Interviewer: The target is a GCN5 family acetyltransferase from Bacillales, with this sequence: MKIRMGTIEDVTSIAQVHVASWQTTYKGIISDDYLNNLSVESRLNNWNGVFQNPKPDHAVIVVENDDGAIVGFTHGGKCRSEQYNFDSEVYSIYLLKEYQGQGYGKALFSTLINHLKLHNYHSCMLWVLADNSAKAFYSSLGGKIFAEKDIQIGNDILKELAFGWDELV

The starting minibinder is: GLSPEARRLLDILNKELGFAAKEYERDPAMRRFFREVQRLAAAGDAAGLRDYLRRNRDALSYLSSPAAEAIEDTASRLIRELEKQ

The predicted pose of the binder on its target:
Amino acid sequence: MKIRMGTIEDVTSIAQVHVASWQTTYKGIISDDYLNNLSVESRLNNWNGVFQNPKPDHAVIVVENDDGAIVGFTHGGKCRSEQYNFDSEVYSIYLLKEYQGQGYGKALFSTLINHLKLHNYHSCMLWVLADNSAKAFYSSLGGKIFAEKDIQIGNDILKELAFGWDELV
Amino acid sequence: GLSPEARRLLDILNKELGFAAKEYERDPAMRRFFREVQRLAAAGDAAGLRDYLRRNRDALSYLSSPAAEAIEDTASRLIRELEKQ
Repeated sequence: MKIRMGTIEDVTSIAQVHVASWQTTYKGIISDDYLNNLSVESRLNNWNGVFQNPKPDHAVIVVENDDGAIVGFTHGGKCRSEQYNFDSEVYSIYLLKEYQGQGYGKALFSTLINHLKLHNYHSCMLWVLADNSAKAFYSSLGGKIFAEKDIQIGNDILKELAFGWDELV
Repeated sequence: GLSPEARRLLDILNKELGFAAKEYERDPAMRRFFREVQRLAAAGDAAGLRDYLRRNRDALSYLSSPAAEAIEDTASRLIRELEKQ
């Protein structure tokens, strides 16, 4: 396993992992119609934008398997919400299914948290779907639920939970 | 009118925008963003909707990633359907 900062050369791999991880992670939670119609092109466009407008205090971090293929990523930076008392945020963290439960998620999360600490962030939050089994993962990392909201994805109304870390460790 | 598929995608998009808008009832810029996306979509103005979303992407950054991605995906599907005539 190799963890590194992502580059613009990684955009295609990141976009593919993004779509593939949604299709497995959210199976049974989000409709098959929605998941089967996800656009790799849409994710390519978004990730190109991220890498073309870099922010030193933000990070896109990727994890490679032993063959050098990108199998997961995380993205985070300044907290986007003004409502909550956290200064940084994990915007996304995704892994291909076959690489889950093997320490890759913790490595991605820890590497992003270290980057945020180096850039003088002191706290962090993230949103996760309530039906996503990753809730246990965030609890095991010391995260505490502090908020919830409903969102609409396709025809599905889903609940999101906010996890917070008052201090980055 | 709109094709049956375009109508279906418009109905989904309106639901996604409606849920997102609940958090920003007191934010004039966000309210304007949601209303303008709804207006362009309902008008079937594919080019206008595409251009507006491109120019105003910062508004989506106030939403959680799944919510923002859902709106972008549904809007993109609607735009492609509208472009088929």

Designer: All structures and binding outcomes here are computed predictions rather than measurements.

Interviewer: Does the binder's Glu16 to Asn variant outperform the starting sequence at binding?

Designer: No, it is predicted to underperform, so the start remains the parent sequence. In helix 1, Glu16 rests against target Gln152 and hydrogen-bonds to the target's Gly154 backbone. Asn keeps the Gln152 contact but loses the bond, probably because it is too short.

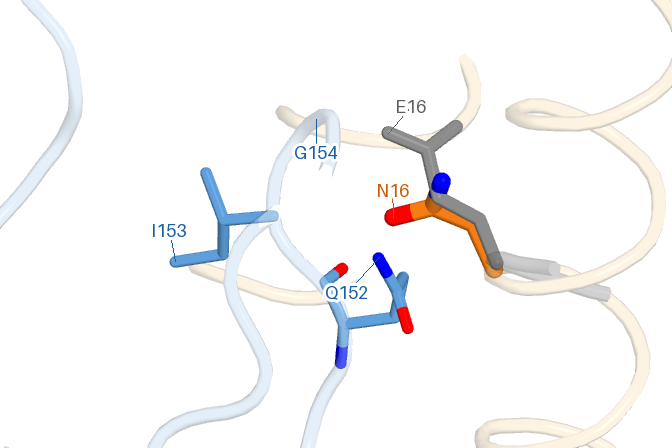
Binder Glu16 to Asn near target Gln152 and Gly154, with the old side chain gray, the new one orange and target residues blue. Each close-up shows one of several predicted models, with close polar atoms joined by dashes; the text counts only contacts that most of the models share.

Interviewer: How does Asp73 to Met look for binding?

Designer: Poor; predicted binding deteriorates, and Asp stays. From helix 4, Asp73 hydrogen-bonds to target Tyr34 and forms a salt bridge with target Arg43. Met lies against the target's Trp22, Leu38 and Arg43, but nonpolar contact apparently cannot replace those interactions.

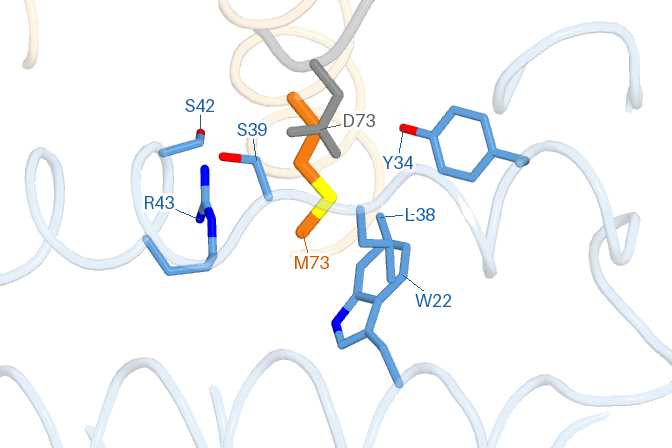
Binder Asp73 to Met, with target Trp22, Tyr34, Leu38 and Arg43.

Interviewer: Does the Pro66 to Leu variant bind more tightly than the parent sequence does?

Designer: Yes, more tightly in the prediction, and Leu carries forward. Pro66, early in helix 4, contacts only target Trp22. Leu also reaches the target's Tyr26, Leu129, Ile151, Ile153 and Glu160, suggesting that it fills a largely hydrophobic pocket that proline leaves open.

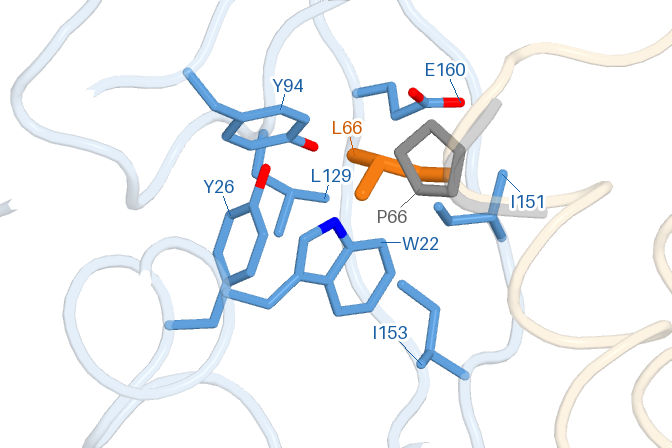
Binder Pro66 to Leu, with target Trp22, Tyr26, Leu129, Ile151 and Ile153.

Interviewer: Tell me if combining Arg7 to Val, Glu72 to Phe, Asp73 to Glu and Arg77 to Gln compromises binding.

Designer: Yes, predicted binding is compromised, so none is kept. In helix 4, Phe72 trades a hydrogen bond to target Asn46 for contact with target Ser42, while Glu73 preserves the salt bridge to target Arg43. Gln77 bonds to the target's Asn37 backbone, but target Asp33 loses its salt bridges to binder positions 77 and 8. Position 7 has no stable contact either way. Lost charge pairing may matter, though no edit is isolated.

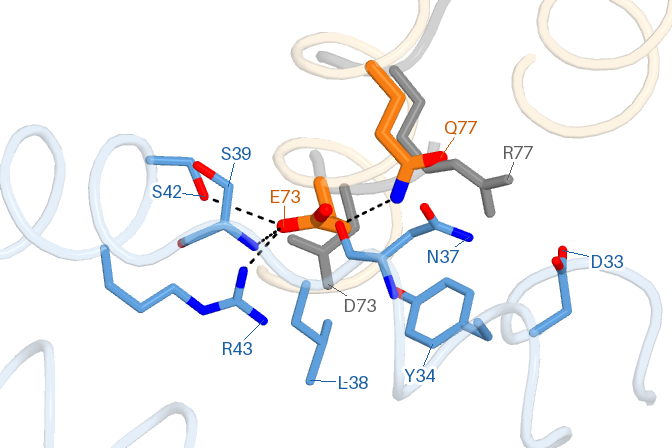
Binder Asp73 to Glu and Arg77 to Gln, with target Asp33, Asn37 and Arg43.

Interviewer: Does the variant with Lys15 to Arg, Leu66 to Tyr, Glu69 to Tyr and Arg77 to Tyr outperform the parent sequence?

Designer: No, it underperforms in the model and is dropped. Arg15 adds a hydrogen bond to target Asn155, and Tyr66 bonds to the target's Tyr26 and Leu129 backbone. However, Tyr69 gives up a hydrogen bond to target His18 and a salt bridge to target Arg43, and Tyr77 loses the bridge to target Asp33. Those losses, or extra bulk in the pocket, may outweigh the gains.

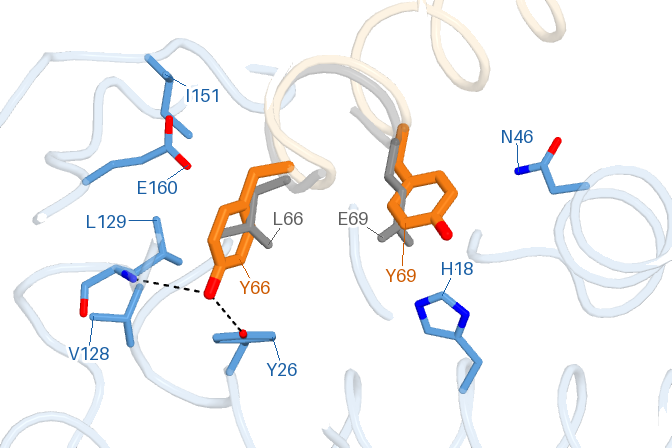
Binder Leu66 to Tyr and Glu69 to Tyr, with target His18, Tyr26 and Leu129.

Interviewer: How does Ile12 to Asn with Glu16 to Ser look for binding?

Designer: Unremarkable, with predicted binding about unchanged, so the parent sequence stays. Ile12 sits against target Gly154 and Asn155, whereas Asn hydrogen-bonds to both. Ser16 bonds to the target backbone at Gln152 instead of Gly154. Binder Asn12 may compensate by taking over that Gly154 bond.

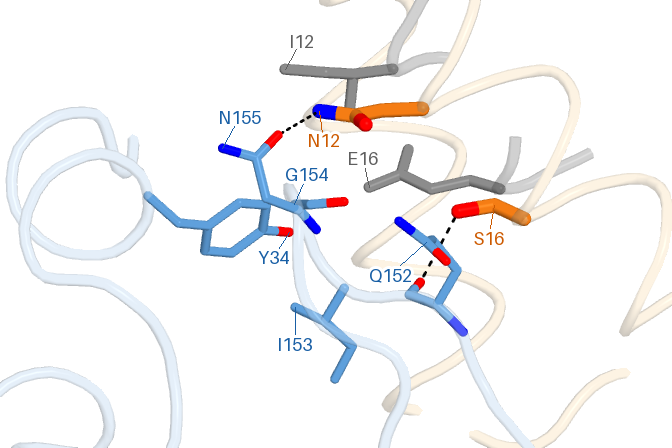
Binder Ile12 to Asn and Glu16 to Ser, with target Gln152, Gly154 and Asn155.

Interviewer: Does the variant with Glu69 to Ala and Glu72 to Tyr bind more tightly?

Designer: No, about as tightly by prediction, and it is not adopted. Ala69 still touches target Trp22 but loses the polar links to target His18 and Arg43. Tyr72 replaces a hydrogen bond to target Asn46 with packing against that residue and target Ser42. Either the edits offset each other, or binder Glu69 matters less than its contacts suggest.

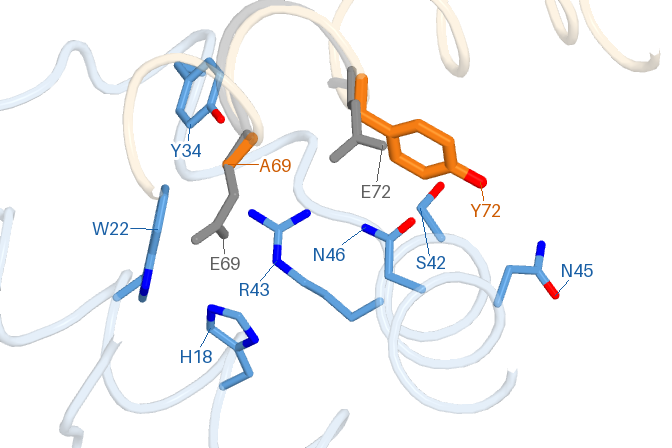
Binder Glu69 to Ala and Glu72 to Tyr, with target His18, Trp22, Ser42, Arg43 and Asn46.

Interviewer: Tell me if Ile12 to Ser, Lys15 to Tyr, Phe19 to His and Leu66 to Phe together compromise binding.

Designer: Yes, computed binding suffers, and the set is discarded. Ser12 hydrogen-bonds to target Asn155, Tyr15 stays against target Gln152, and His19 gains a bond to the target's Asp150 backbone. But His19 loses target Ile157, and Phe66 loses target Ile153. Poorer hydrophobic fit is a plausible cause, though no single edit can be blamed.

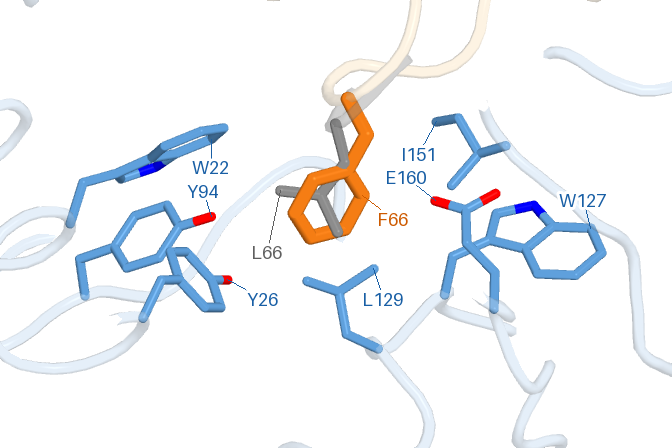
Binder Leu66 to Phe, with target Trp22, Tyr26, Leu129 and Ile151.

Interviewer: Does the variant with Asp27 to Tyr and Glu72 to Phe outperform the parent sequence?

Designer: Yes, it is predicted to outperform, and both edits carry forward. Loop position 27 goes from no stable contact to grazing target Glu82. Phe72 loses the bond to target Asn46 and only brushes target Ser42. These contacts don't explain the gain. Changes elsewhere might contribute: binder Arg50 pairs with target Glu41 and binder Tyr62 bonds to target Glu82, although helix 1 loses some contacts.

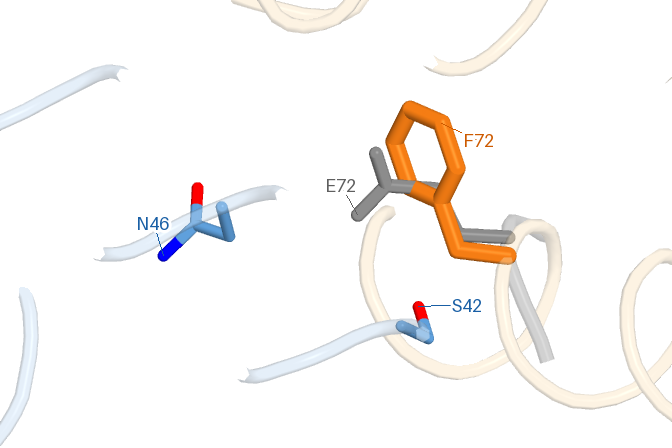
Binder Glu72 to Phe, with target Ser42 and Asn46.

Interviewer: How do Arg8 to Glu, Ile12 to Met, Glu23 to Thr and Ser76 to His look together?

Designer: Promising: modelled binding improves, and this becomes the parent sequence. Met12 extends beyond target Gly154 to target Tyr34 and Asn155. In helix 4, His76 settles against the target's Ser39, Glu41 and Ser42, a patch serine hardly reaches. Glu8 gives up the salt bridge to target Asp33, and Thr23 loses only a glancing contact. Fuller packing at 12 and 76 may explain the gain, but the credit belongs to the set.

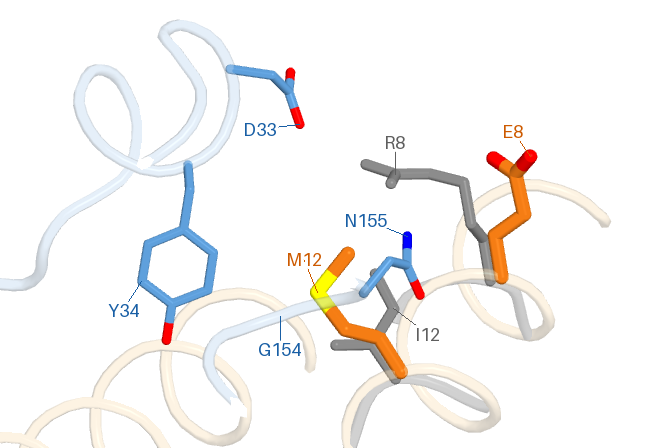
Binder Ile12 to Met and Arg8 to Glu, with target Asp33, Tyr34, Gly154 and Asn155.

Interviewer: Does the variant with Phe19 to Ala and Arg77 to Gln bind more tightly?

Designer: No, it is expected to bind about as tightly, so neither edit is kept. Phe19 covers the target's Asp150, Ile151, Gln152 and Ile157, while Ala merely skims Gln152. Gln77 exchanges the salt bridge with target Asp33 for a bond to the target's Asn37 backbone. The contacts don't show why losing so much packing is tolerated.

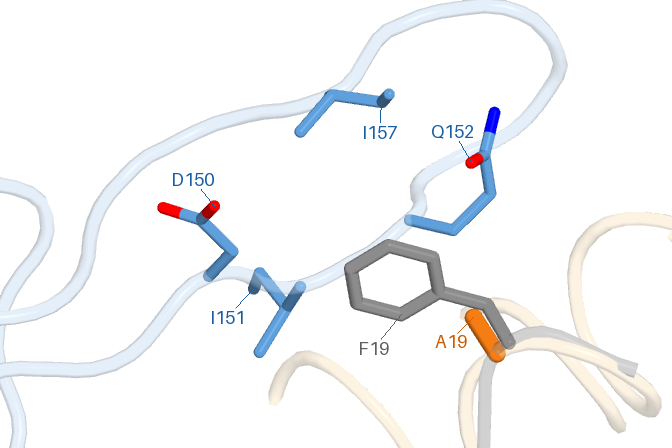
Binder Phe19 to Ala, with target Asp150, Ile151, Gln152 and Ile157.

Interviewer: Tell me if Phe19 to Tyr with Thr74 to Ser compromises binding.

Designer: No, predicted binding is intact, though without a gain the parent sequence stays. Tyr19 covers the same target strand residues as Phe, and Ser74 in helix 4 keeps threonine's hydrogen bond to target Tyr34. Preserving the ring and the hydroxyl probably accounts for the tie.

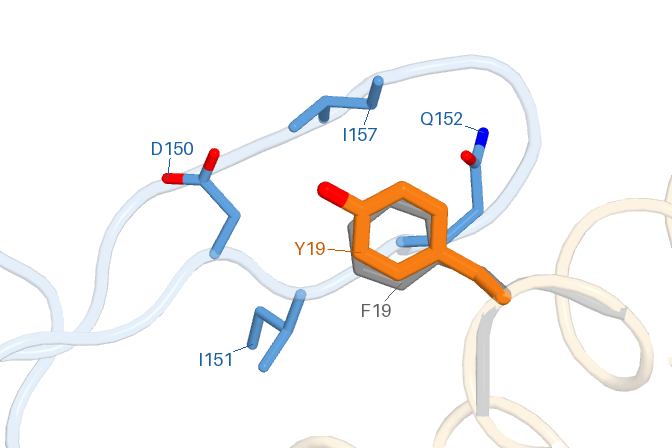
Binder Phe19 to Tyr, with target Asp150, Ile151, Gln152 and Ile157.

Interviewer: Does the variant with Met12 to Ile, Glu16 to Gln, Phe19 to Tyr and His76 to Ser outperform the parent sequence?

Designer: No, it is predicted to underperform and is set aside. Ile12 and Gln16 both lose target Tyr34, although Gln keeps the bond to the target's Gly154 backbone. Tyr19 loses target Ile151, and Ser76 scarcely reaches target Ser39 and Ser42. This fits a benefit from binder Met12 and His76 without isolating either.

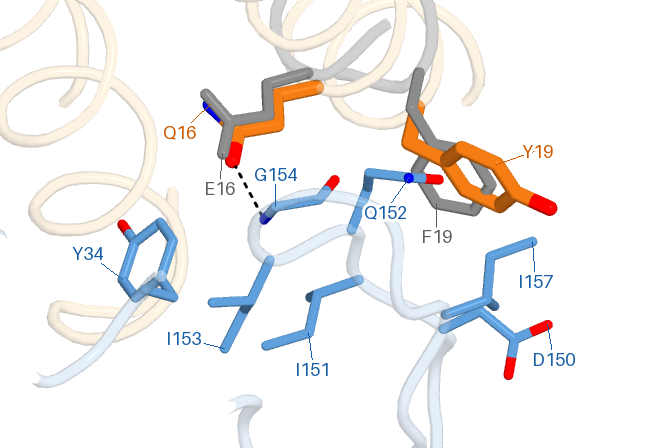
Binder Phe19 to Tyr and Glu16 to Gln, with target Tyr34, Ile151, Gln152 and Gly154.

Interviewer: How does Arg77 to Glu look for binding?

Designer: Poor; computed binding deteriorates, so Arg stays. Glu still touches target Asn37 but cannot form the salt bridge with target Asp33. Since neutral Gln is tolerated alongside binder Ala19, placing a negative charge near that aspartate may cost more than simply losing the bridge.

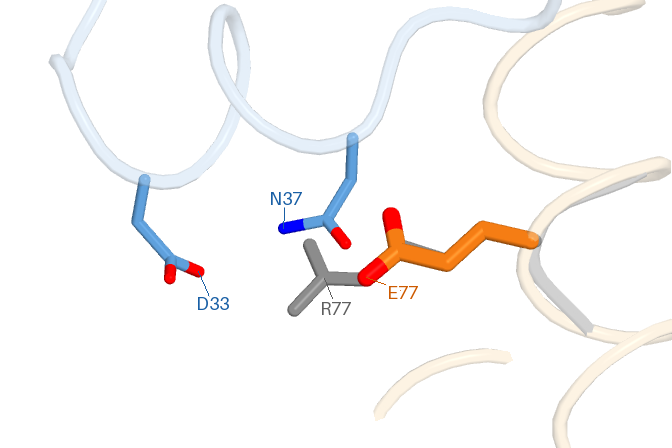
Binder Arg77 to Glu, with target Asp33 and Asn37.

Interviewer: Does the variant with Ala67 to Asp and Glu69 to His bind more tightly?

Designer: No, far less tightly in the prediction, and it is rejected. Ala67 in helix 4 rests against target Ile151. Asp gains a salt bridge to target Lys149, but puts a charge beside that hydrophobic isoleucine and near the negative target Glu160. His69 still touches the target's His18, Trp22 and Arg43, without glutamate's hydrogen bonds to them or its salt bridge. Because Ala69 is tolerated alongside Tyr72, binder Asp67 is the likelier cause, though it is not isolated.

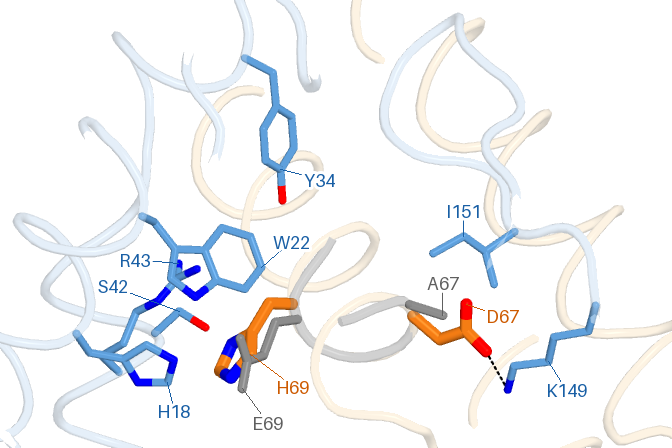
Binder Glu69 to His and Ala67 to Asp, with target His18, Trp22, Arg43, Lys149 and Ile151.

Interviewer: Which design comes out best overall?

Designer: The one carrying Arg8 to Glu, Ile12 to Met, Glu23 to Thr, Asp27 to Tyr, Pro66 to Leu, Glu72 to Phe and Ser76 to His. It is predicted to bind far better than the start, with a confidently modelled interface.

Its sequence is: GLSPEARELLDMLNKELGFAAKTYERYPAMRRFFREVQRLAAAGDAAGLRDYLRRNRDALSYLSSLAAEAIFDTAHRLIRELEKQ

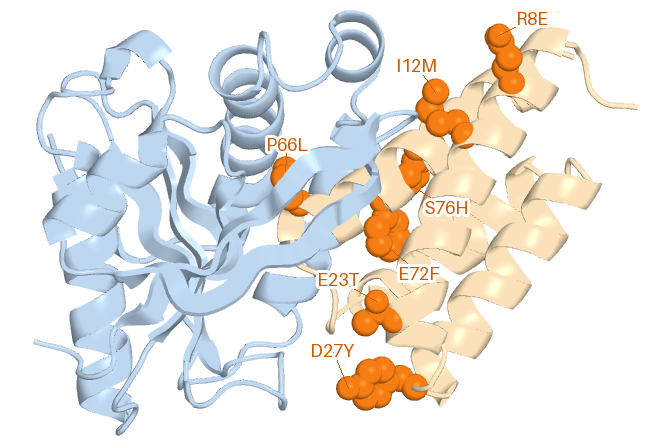
The final complex, with the target pale blue, the binder pale orange and side chains that differ from the start as orange spheres.

Interviewer: What does this target want from a binder?

Designer: The predictions favor an interface built on helix 4, with Leu66 in the hydrophobic pocket around target Trp22, and Asp73 paired with target Arg43. They also favor keeping a small, uncharged Ala67, and Arg77 facing target Asp33. In helix 1, they favor Glu16 reaching the target's Gly154 backbone. Binder Met12 and His76 add packing, but like Tyr27 and Phe72, they are supported only in combination. Binder positions 19 and 69 can tolerate alanine, at least in the pairings tried.

The predictions disfavor Asn at 16, Met at 73 and a negative charge at 77. Variants with aromatic rings at 66 also fare worse, though other edits accompany them, and Asp67 with His69 is the combination most clearly to avoid.